# Substitutions in a minibinder for ribosomal-protein-alanine N-acetyltransferase

The surface this binder covered had two parts. One was an exposed helix, with glutamates and a lysine set around an alanine and a tryptophan. The other was a neighboring cleft, where strands and loops offered backbone hydrogen bonds among aromatic and aliphatic side chains. Both belonged to the target, a ribosomal-protein-alanine N-acetyltransferase from Bacteroidota.

Target sequence: MKREIPSIQTERLLLREVVGADIQNIYAGLSNPLVTEFYGVSYDSLEATKEQMAWYENAQQVWWAICSADGETFLGAGGLNDLSLTNKKAEIGLWLLPDFWGQGIMTTVMPLICSYGFDELGLHRIEGFVDSANQNCRKAMAKLDFEHEGTMKDCEIKNGRYISVDIYAKLSNATDVRMATALV

The starting minibinder, 72 residues long: GELTEEENAVLAVKNVGLAEAAEAEGDDELGRKYSQQTVATLEKMDPENPTAIAVKERLHEVLVKLNRAYIA

Backbone model:
């Protein structure tokens, strides 16, 4: 059973559940080389993008469409994936369409997603993976108080080149394991 | 030609099995190929077909392992 994913409304942004109708916007982002240079998947057709829509449907994925406050403009997508209630952890991911980079959207959205994970899902650990060449994202992770835990050197081959991946994590400052277990 | 519901069910089971095998061997590119074929086959099936439901559950587990989300 897929859990309900609540909308999160701020002054500037609306985060709403990803739905099937988003496929055109998802394809636009994940077929754009500027986005996919630093993201883990890419799609070369709308038909292939249906795989990504199926990925969002999995109960372990808690992902939002990131929209303008009135909900009329799709800006990107972000969320928690590989949710483990047993180990009280998840991965966090995010991408934005290039037109919306450099506007503080990532640094606004990431804390909202983390707060949901810690406060509503009872997670203790939220981890993120960043292409080491993505300097802007690495700077943003430091501002977001994620701890850099290490670098997996040359861990992937992408476009004929080895790439390295930085590991970041944020731990809950909330109560101990006893309280988080009650949320299952 | 268009396949029957029964023929699509056989194909869906085959394709998700191939996606699982490719993932288990670390062949992510092939795993995504068969995952995409599984999605395409499921779309031609009655979503209430018990085989479609079972295949979709298997597909979801494969996709969690194949597709990583980065911060970009």
């Amino acid at each position: 059973m897929k859990r309900e994913i609540p909308s999160i409304q701020t002054e500037r942004l609306l985060l709403r559940e990803v739905v099937g109708a988003d496929i055109q916007n998802i394809y636009a982002g994940l077929s754009n080389p500027l986005v996919t240079e630093f993201y883990g998947v890419s799609y070369d057709s709308l038909e292939a993008t249906k795989e990504q829509m199926a990925w969002y449907e999995n109960a372990q994925q808690v992902w939002w469409a990131i929209c303008s406050a009135d909900g009329e403009t799709f800006l990107g997508a972000g969320g928690l994936n590989d949710l483990s209630l047993t180990n009280k952890k998840a991965e966090i991911g995010l991408w934005l369409l290039p037109d919306f980079w450099g506007q503080g959207i990532m640094t606004t959205v990431m804390p909202l997603i983390c707060s949901y994970g810690f406060d509503e899902l009872g997670l203790h650990r939220i981890e993120g993976f960043v292409d080491s060449a993505n300097q802007n994202c690495r700077k943003a992770m430091a501002k977001l108080d994620f701890e850099h835990e290490g670098t997996m050197k040359d861990c992937e081959i992408k476009n004929g080149r080895y790439i390295s991946v930085d590991i970041y994590a944020k731990l809950s400052n909330a109560t101990d394991v006893r309280m988080a277990t009650a949320l299952v | 030609g268009e396949l029957t519901e029964e023929e699509n069910a056989v194909l869906a089971v085959k394709n998700v099995g191939l996606a699982e095998a490719a993932e288990a061997e670390g062949d992510d590119e092939l795993g995504r190929k068969y995952s995409q074929q599984t999605v395409a086959t499921l779309e031609k099936m009655d979503p209430e077909n018990p085989t479609a439901i079972a295949v979709k559950e298997r597909l979801h587990e494969v996709l969690v392992k194949l597709n990583r989300a980065y911060i970009a």

The binder laid its second and third helices against the target helix that carries E47, K50, E51 and W55, while its C-terminal tail reached toward target L94 and F129. None of these binders was made or tested, so all structures and binding effects are predictions. Each step made one substitution in the template, meaning the best design up to that point.

Step 1. Y70V replaced a tyrosine in the binder's tail that lay against target Y39, G40, F129 and V165, hydrogen-bonded to E156 and paired its backbone with that of L94. The variant was predicted to bind more weakly than the starting design. It could not be placed reliably on the target, but valine probably lacked the reach to cover the same surface, and it has no hydroxyl to offer the glutamate.

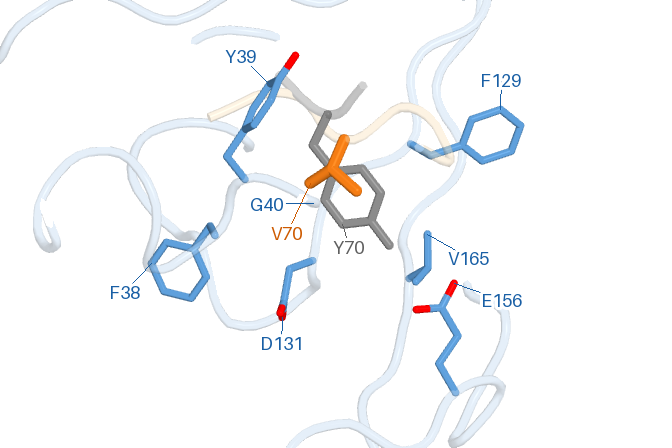
Y70V, with the old side chain in gray, the new one in orange and target residues, including Y39, F129, E156 and V165, in blue. Here and below, any dashes link polar atoms that lie close in one sampled model; only those that persist from model to model count as bonds in the text.

Step 2. On the binder's second helix, Q36 touched target A48 and E51 and formed a hydrogen bond with the latter. The substitution Q36M was predicted to diminish binding. No dependable model of the complex emerged. Methionine is similar in length to glutamine but has no amide, so the loss of the bond to target E51 is a plausible cause.

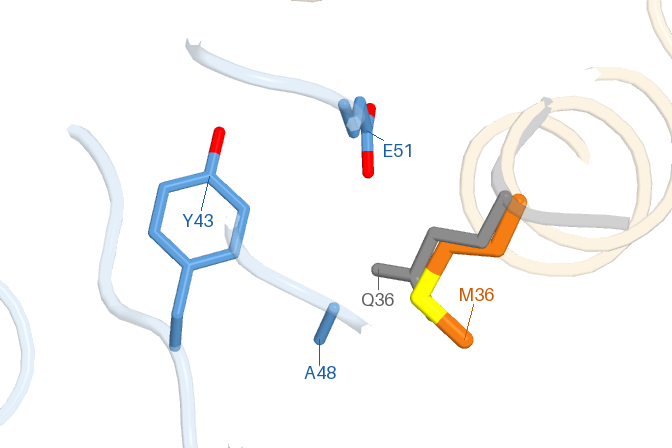
Q36M beside target Y43, A48 and E51.

Step 3. H60R changed a histidine on the binder's third helix that rested against target E57 and N58, with a backbone hydrogen bond to N58. Predicted binding was weaker, and the arginine's contacts were uncertain. A positive charge near a glutamate can look attractive, but a long, flexible side chain may have fitted here less well than the compact ring.

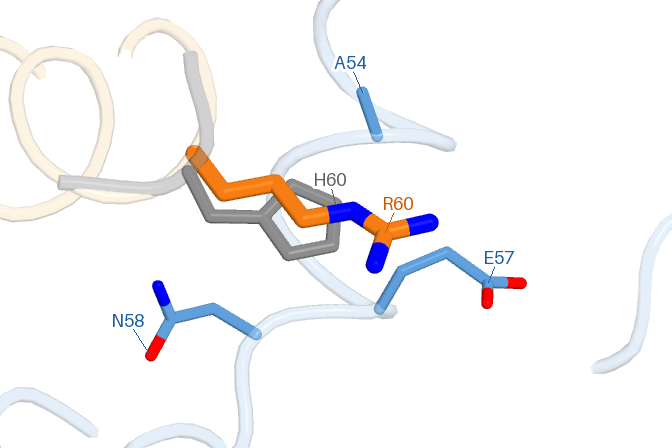
H60R with target A54, E57 and N58.

Step 4. H60M exchanged the same histidine, next to target E57 and N58, for a nonpolar side chain. This variant was also predicted to bind more weakly, again without a trustworthy bound structure. Methionine has neither a ring nor a good hydrogen-bonding group, which may have mattered beside these polar neighbors.

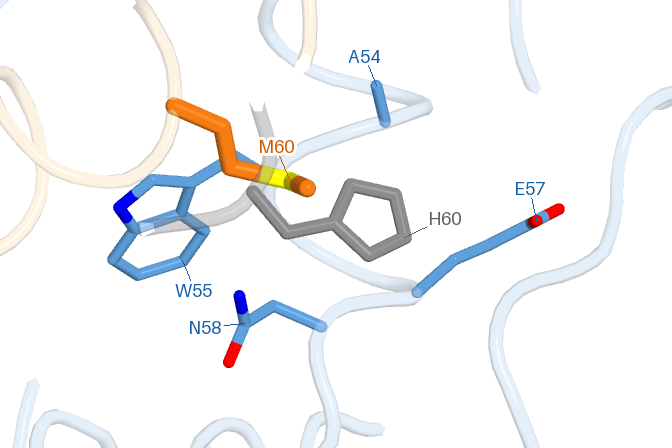
H60M among target A54, W55, E57 and N58.

Step 5. Binder A40, on the second helix, only grazed target E47, and A40N gave it a larger, polar side chain. The change was predicted to diminish binding and left the binder's placement in doubt. The alanine's slight contact does not explain this, although asparagine is generally less favorable in a helix.

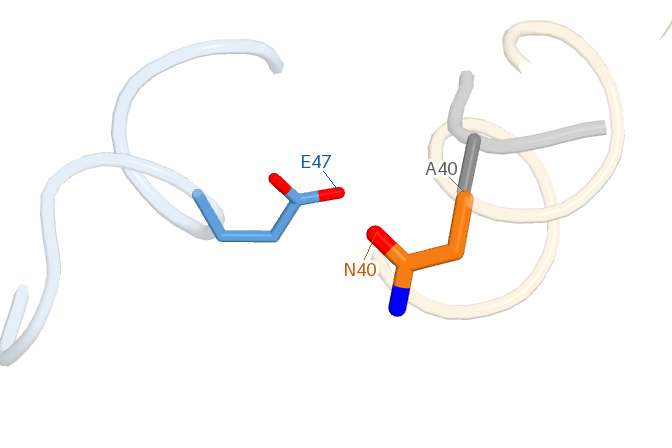
A40N near target E47.

Step 6. V39S put serine in place of a second-helix valine that leaned on target K50. Weaker binding was predicted, with no reliable picture of the new contacts. Lysine has a hydrocarbon stem beneath its charged tip, and valine probably covered that stem better than a small, polar serine could.

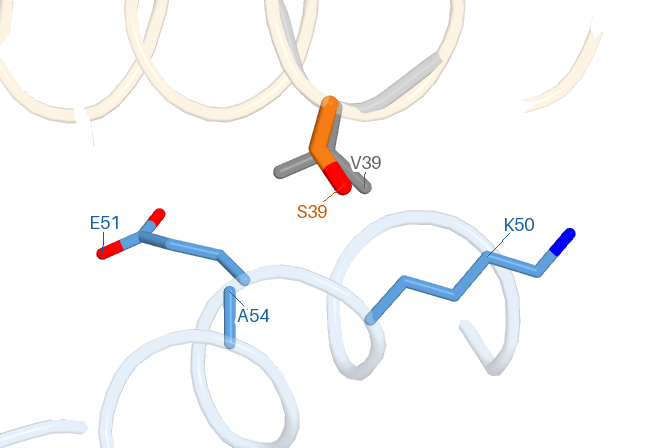
V39S laid onto the earlier design's pose, with target K50, E51 and A54.

Step 7. The binder's last residue, A72, sat against target F38 and Y39 and shared a backbone hydrogen bond with L94. A72Y made it much bulkier, and the variant was predicted to bind more weakly. Its bound arrangement was unresolved, but a tyrosine may have been hard to accommodate while the tail kept its backbone pairing. The starting design remained the template.

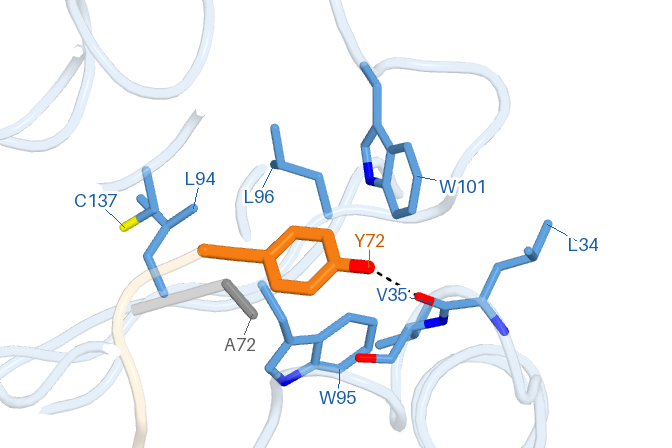
A72Y with target residues including L34, V35, L94, W95 and W101.

Step 8. R68K swapped one positive residue for another in the binder's tail, where the arginine touched target E156 and formed a salt bridge with it. This substitution was predicted to boost binding greatly. The lysine still touched E156, though without the salt bridge, and now also met target G40, forming a hydrogen bond between the two backbones. Its slimmer end may have let the tail settle closer to that target loop. The R68K variant became the template.

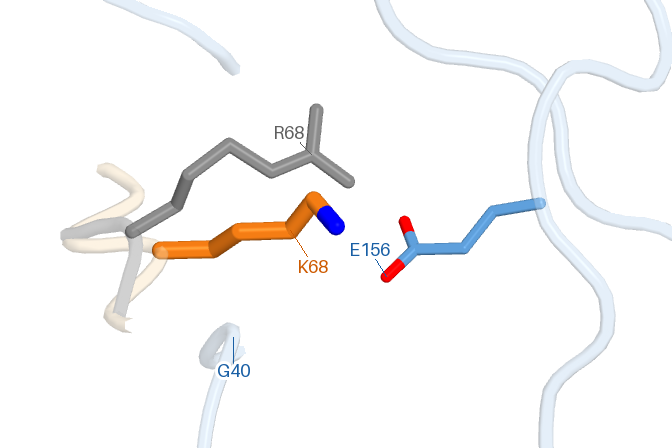
R68K with target G40 and E156.

Step 9. Binder E43, on the second helix, had mixed surroundings: it lay against target K50 in a salt bridge, but was also close to the negative charge of target E47. E43N made the position neutral. The variant was predicted to bind far more weakly than the template, and no convincing complex was obtained. Attraction to the lysine probably outweighed repulsion from the glutamate, and asparagine may also have unsettled the helix.

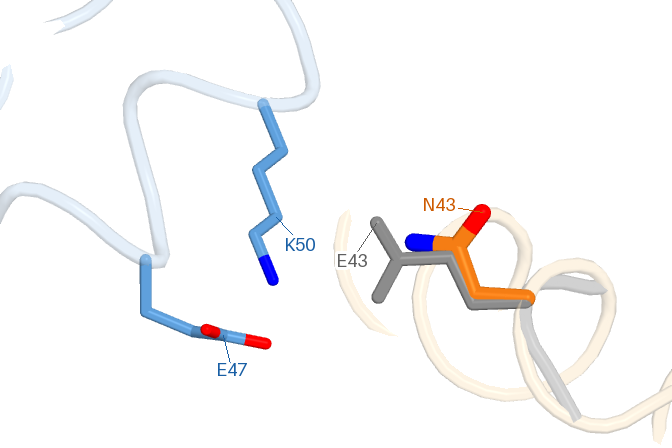
E43N overlaid on the earlier design's pose, near target E47 and K50.

Step 10. V39S was made again, this time with K68 in the binder, removing the valine that touched target K50. Predicted binding fell sharply, and the variant could not be positioned with confidence. Serine had now lost in two backgrounds, which supported the idea that the valine's nonpolar contact mattered whichever residue occupied binder position 68.

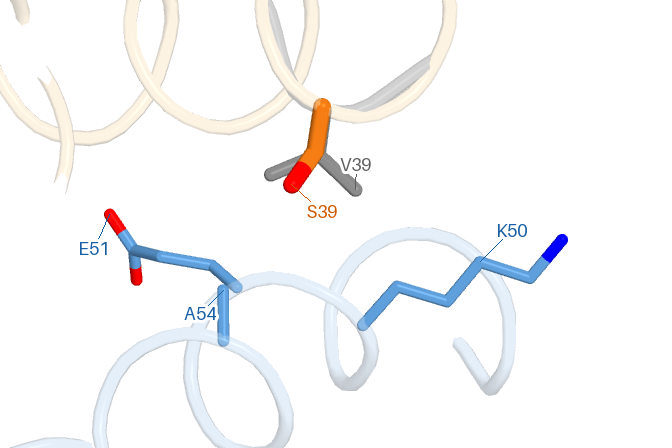
V39S placed on the earlier design's pose, alongside target K50, E51 and A54.

Step 11. V64S altered a third-helix valine that made only glancing contact with target W55, N58, Q60, Q61 and D82. The variant was predicted to bind more tightly. Serine brushed the same residues apart from Q61, while elsewhere binder R32 gained a salt bridge with target E51. A small hydroxyl side chain may have suited this mostly polar rim, although the local contacts do not clearly explain the gain. The template now carried both V64S and R68K.

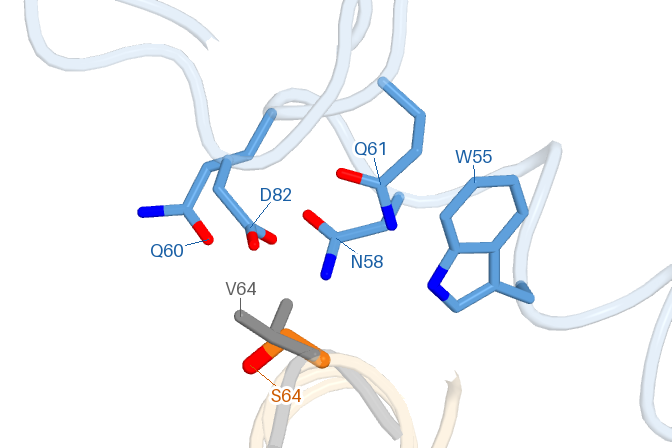
V64S with target W55, N58, Q60, Q61 and D82.

Step 12. R32H replaced the second-helix arginine that lay against target E51 and had just acquired a salt bridge to it. Much tighter binding was predicted. Histidine kept the contact and formed a hydrogen bond with E51, and in the tail, binder K68 gained a salt bridge with target E156. A compact ring may have engaged the glutamate with less loss of flexibility than arginine, and the distant salt bridge may have contributed too. R32H was carried forward into the template.

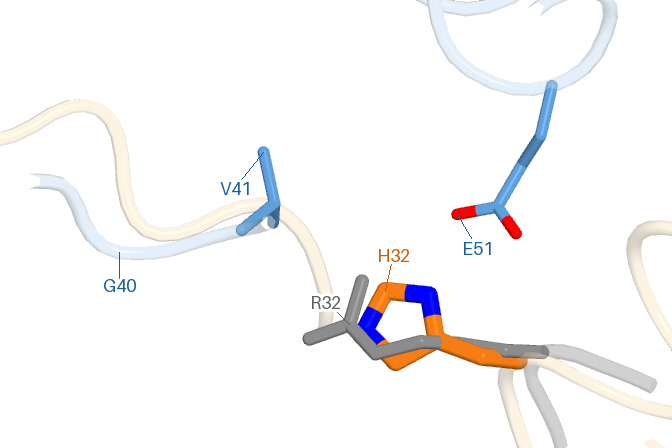
R32H next to target G40, V41 and E51.

Step 13. H60Q returned to the binder histidine that touched target E57 and N58. Predicted binding was essentially unchanged, so the template kept its histidine. Glutamine preserved the contact and backbone hydrogen bond with N58 but no longer rested on E57, which suggests that the E57 contact was dispensable in this background.

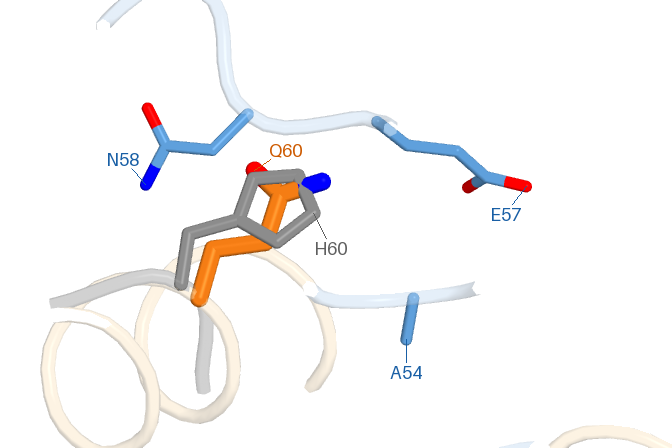
H60Q beside target A54, E57 and N58.

Step 14. H60Y put a larger ring in place of that histidine beside target E57 and N58. The variant was predicted to bind about as tightly as the template and was not adopted. Tyrosine touched both residues, trading the backbone hydrogen bond to N58 for a hydrogen bond to E57. The position seemed to accept several uncharged hydrogen-bonding side chains. Arginine and methionine had been tried only in the starting design, however, so the background could also account for their different outcomes.

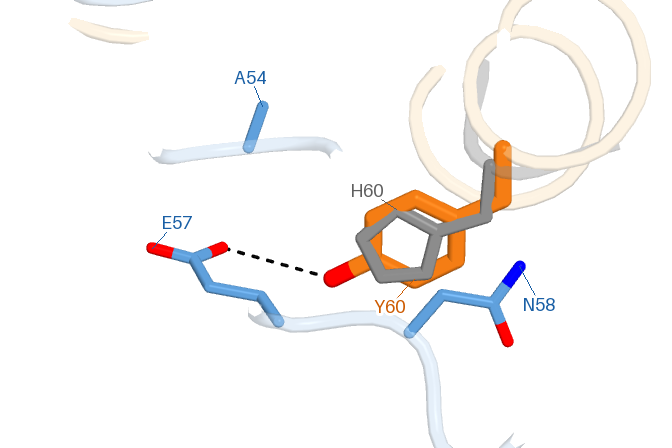
H60Y with target A54, E57 and N58.

Step 15. Y70Q replaced the tail tyrosine, which in this template contacted target Y39, G40, F129, E156 and V165 and hydrogen-bonded to E156. The substitution was predicted to diminish binding. Glutamine retained only the backbone pairing with target L94 and the contact with F129. Its neighbors were affected as well: binder K68 no longer nestled against target G40, and binder I71 lost touch with target M110 and G128. Together with Y70V, this suggests that the broad aromatic side chain both filled its own site and helped seat the rest of the tail.

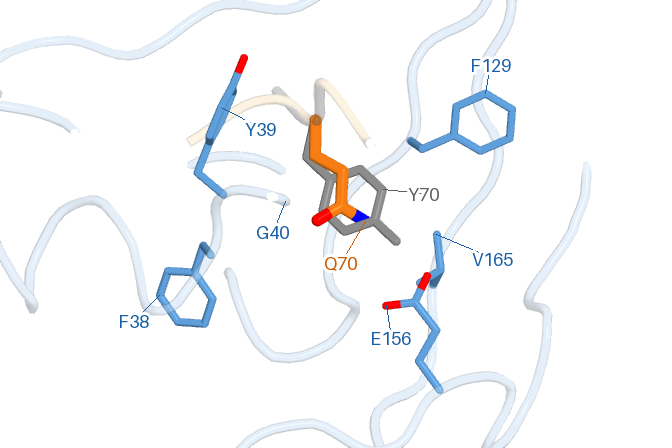
Y70Q among target F38, Y39, G40, F129, E156 and V165.

Step 16. Binder E61, on the third helix, had no lasting contact with the target. E61Y left predicted binding about where it was, and the template stayed the same. The tyrosine found no consistent partner either, so its extra surface probably had little to contribute. Binder H60 lost its contact with target E57, again at no evident cost.

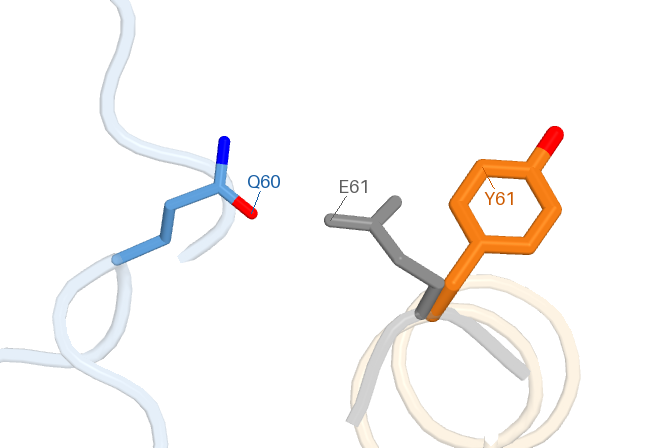
E61Y and the target's Q60.

Step 17. H32N substituted a small amide for the binder histidine that touched and hydrogen-bonded to target E51. This variant was predicted to bind far more weakly, and its position on the target was uncertain. Asparagine can donate a hydrogen bond, but it may have been too short, or too poor a helix former, to hold the contact that both arginine and histidine had made.

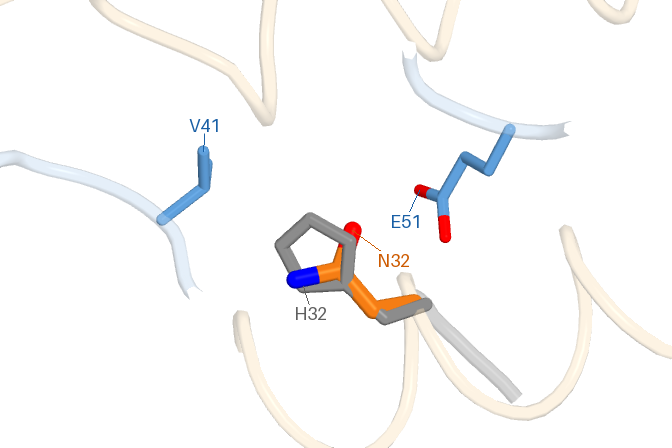
H32N near target V41 and E51.

The best design overall was the template established in step 12. It carried R32H, V64S and R68K, had a confidently modelled interface and was predicted to bind far more tightly than the starting design.

Its sequence: GELTEEENAVLAVKNVGLAEAAEAEGDDELGHKYSQQTVATLEKMDPENPTAIAVKERLHEVLSKLNKAYIA

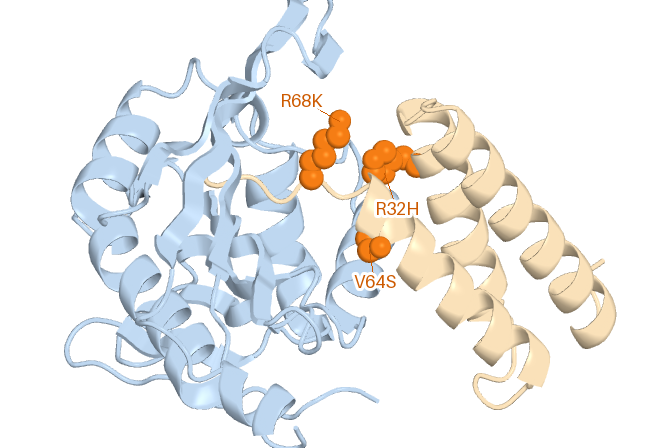
The whole final complex, with the target in pale blue, the binder in pale orange and the side chains that differ from the start as orange spheres.

In the target's cleft, the predictions favored a tail held by backbone hydrogen bonds: binder K68 to target G40, binder Y70 and A72 to target L94, and binder I71 to target F129. Lysine was much preferred to arginine at position 68, tyrosine to valine or glutamine at 70, and a small alanine to tyrosine at 72. Binder I71 occupied a hydrophobic pocket that included target I92, M106, M110 and M141, while binder L63, N67 and A69 gathered around target W55. Those four binder residues were never varied, so the case for them rests on modelled contacts alone.

Along the target helix, the predictions favored hydrogen-bonding side chains facing target E51, with histidine at binder position 32 and glutamine at 36. Target K50 was best served by a nonpolar valine at binder position 39 and a negative glutamate at 43. Toward the edge, serine was preferred to valine at binder position 64, histidine, glutamine and tyrosine did about equally well at 60, and tyrosine added nothing at 61. The substitutions to avoid, on these predictions, were asparagine at binder positions 32, 40 or 43, methionine at 36, serine at 39, loss of the ring at 70, a bulky ring at 72 and, at least in the starting background, arginine or methionine at 60.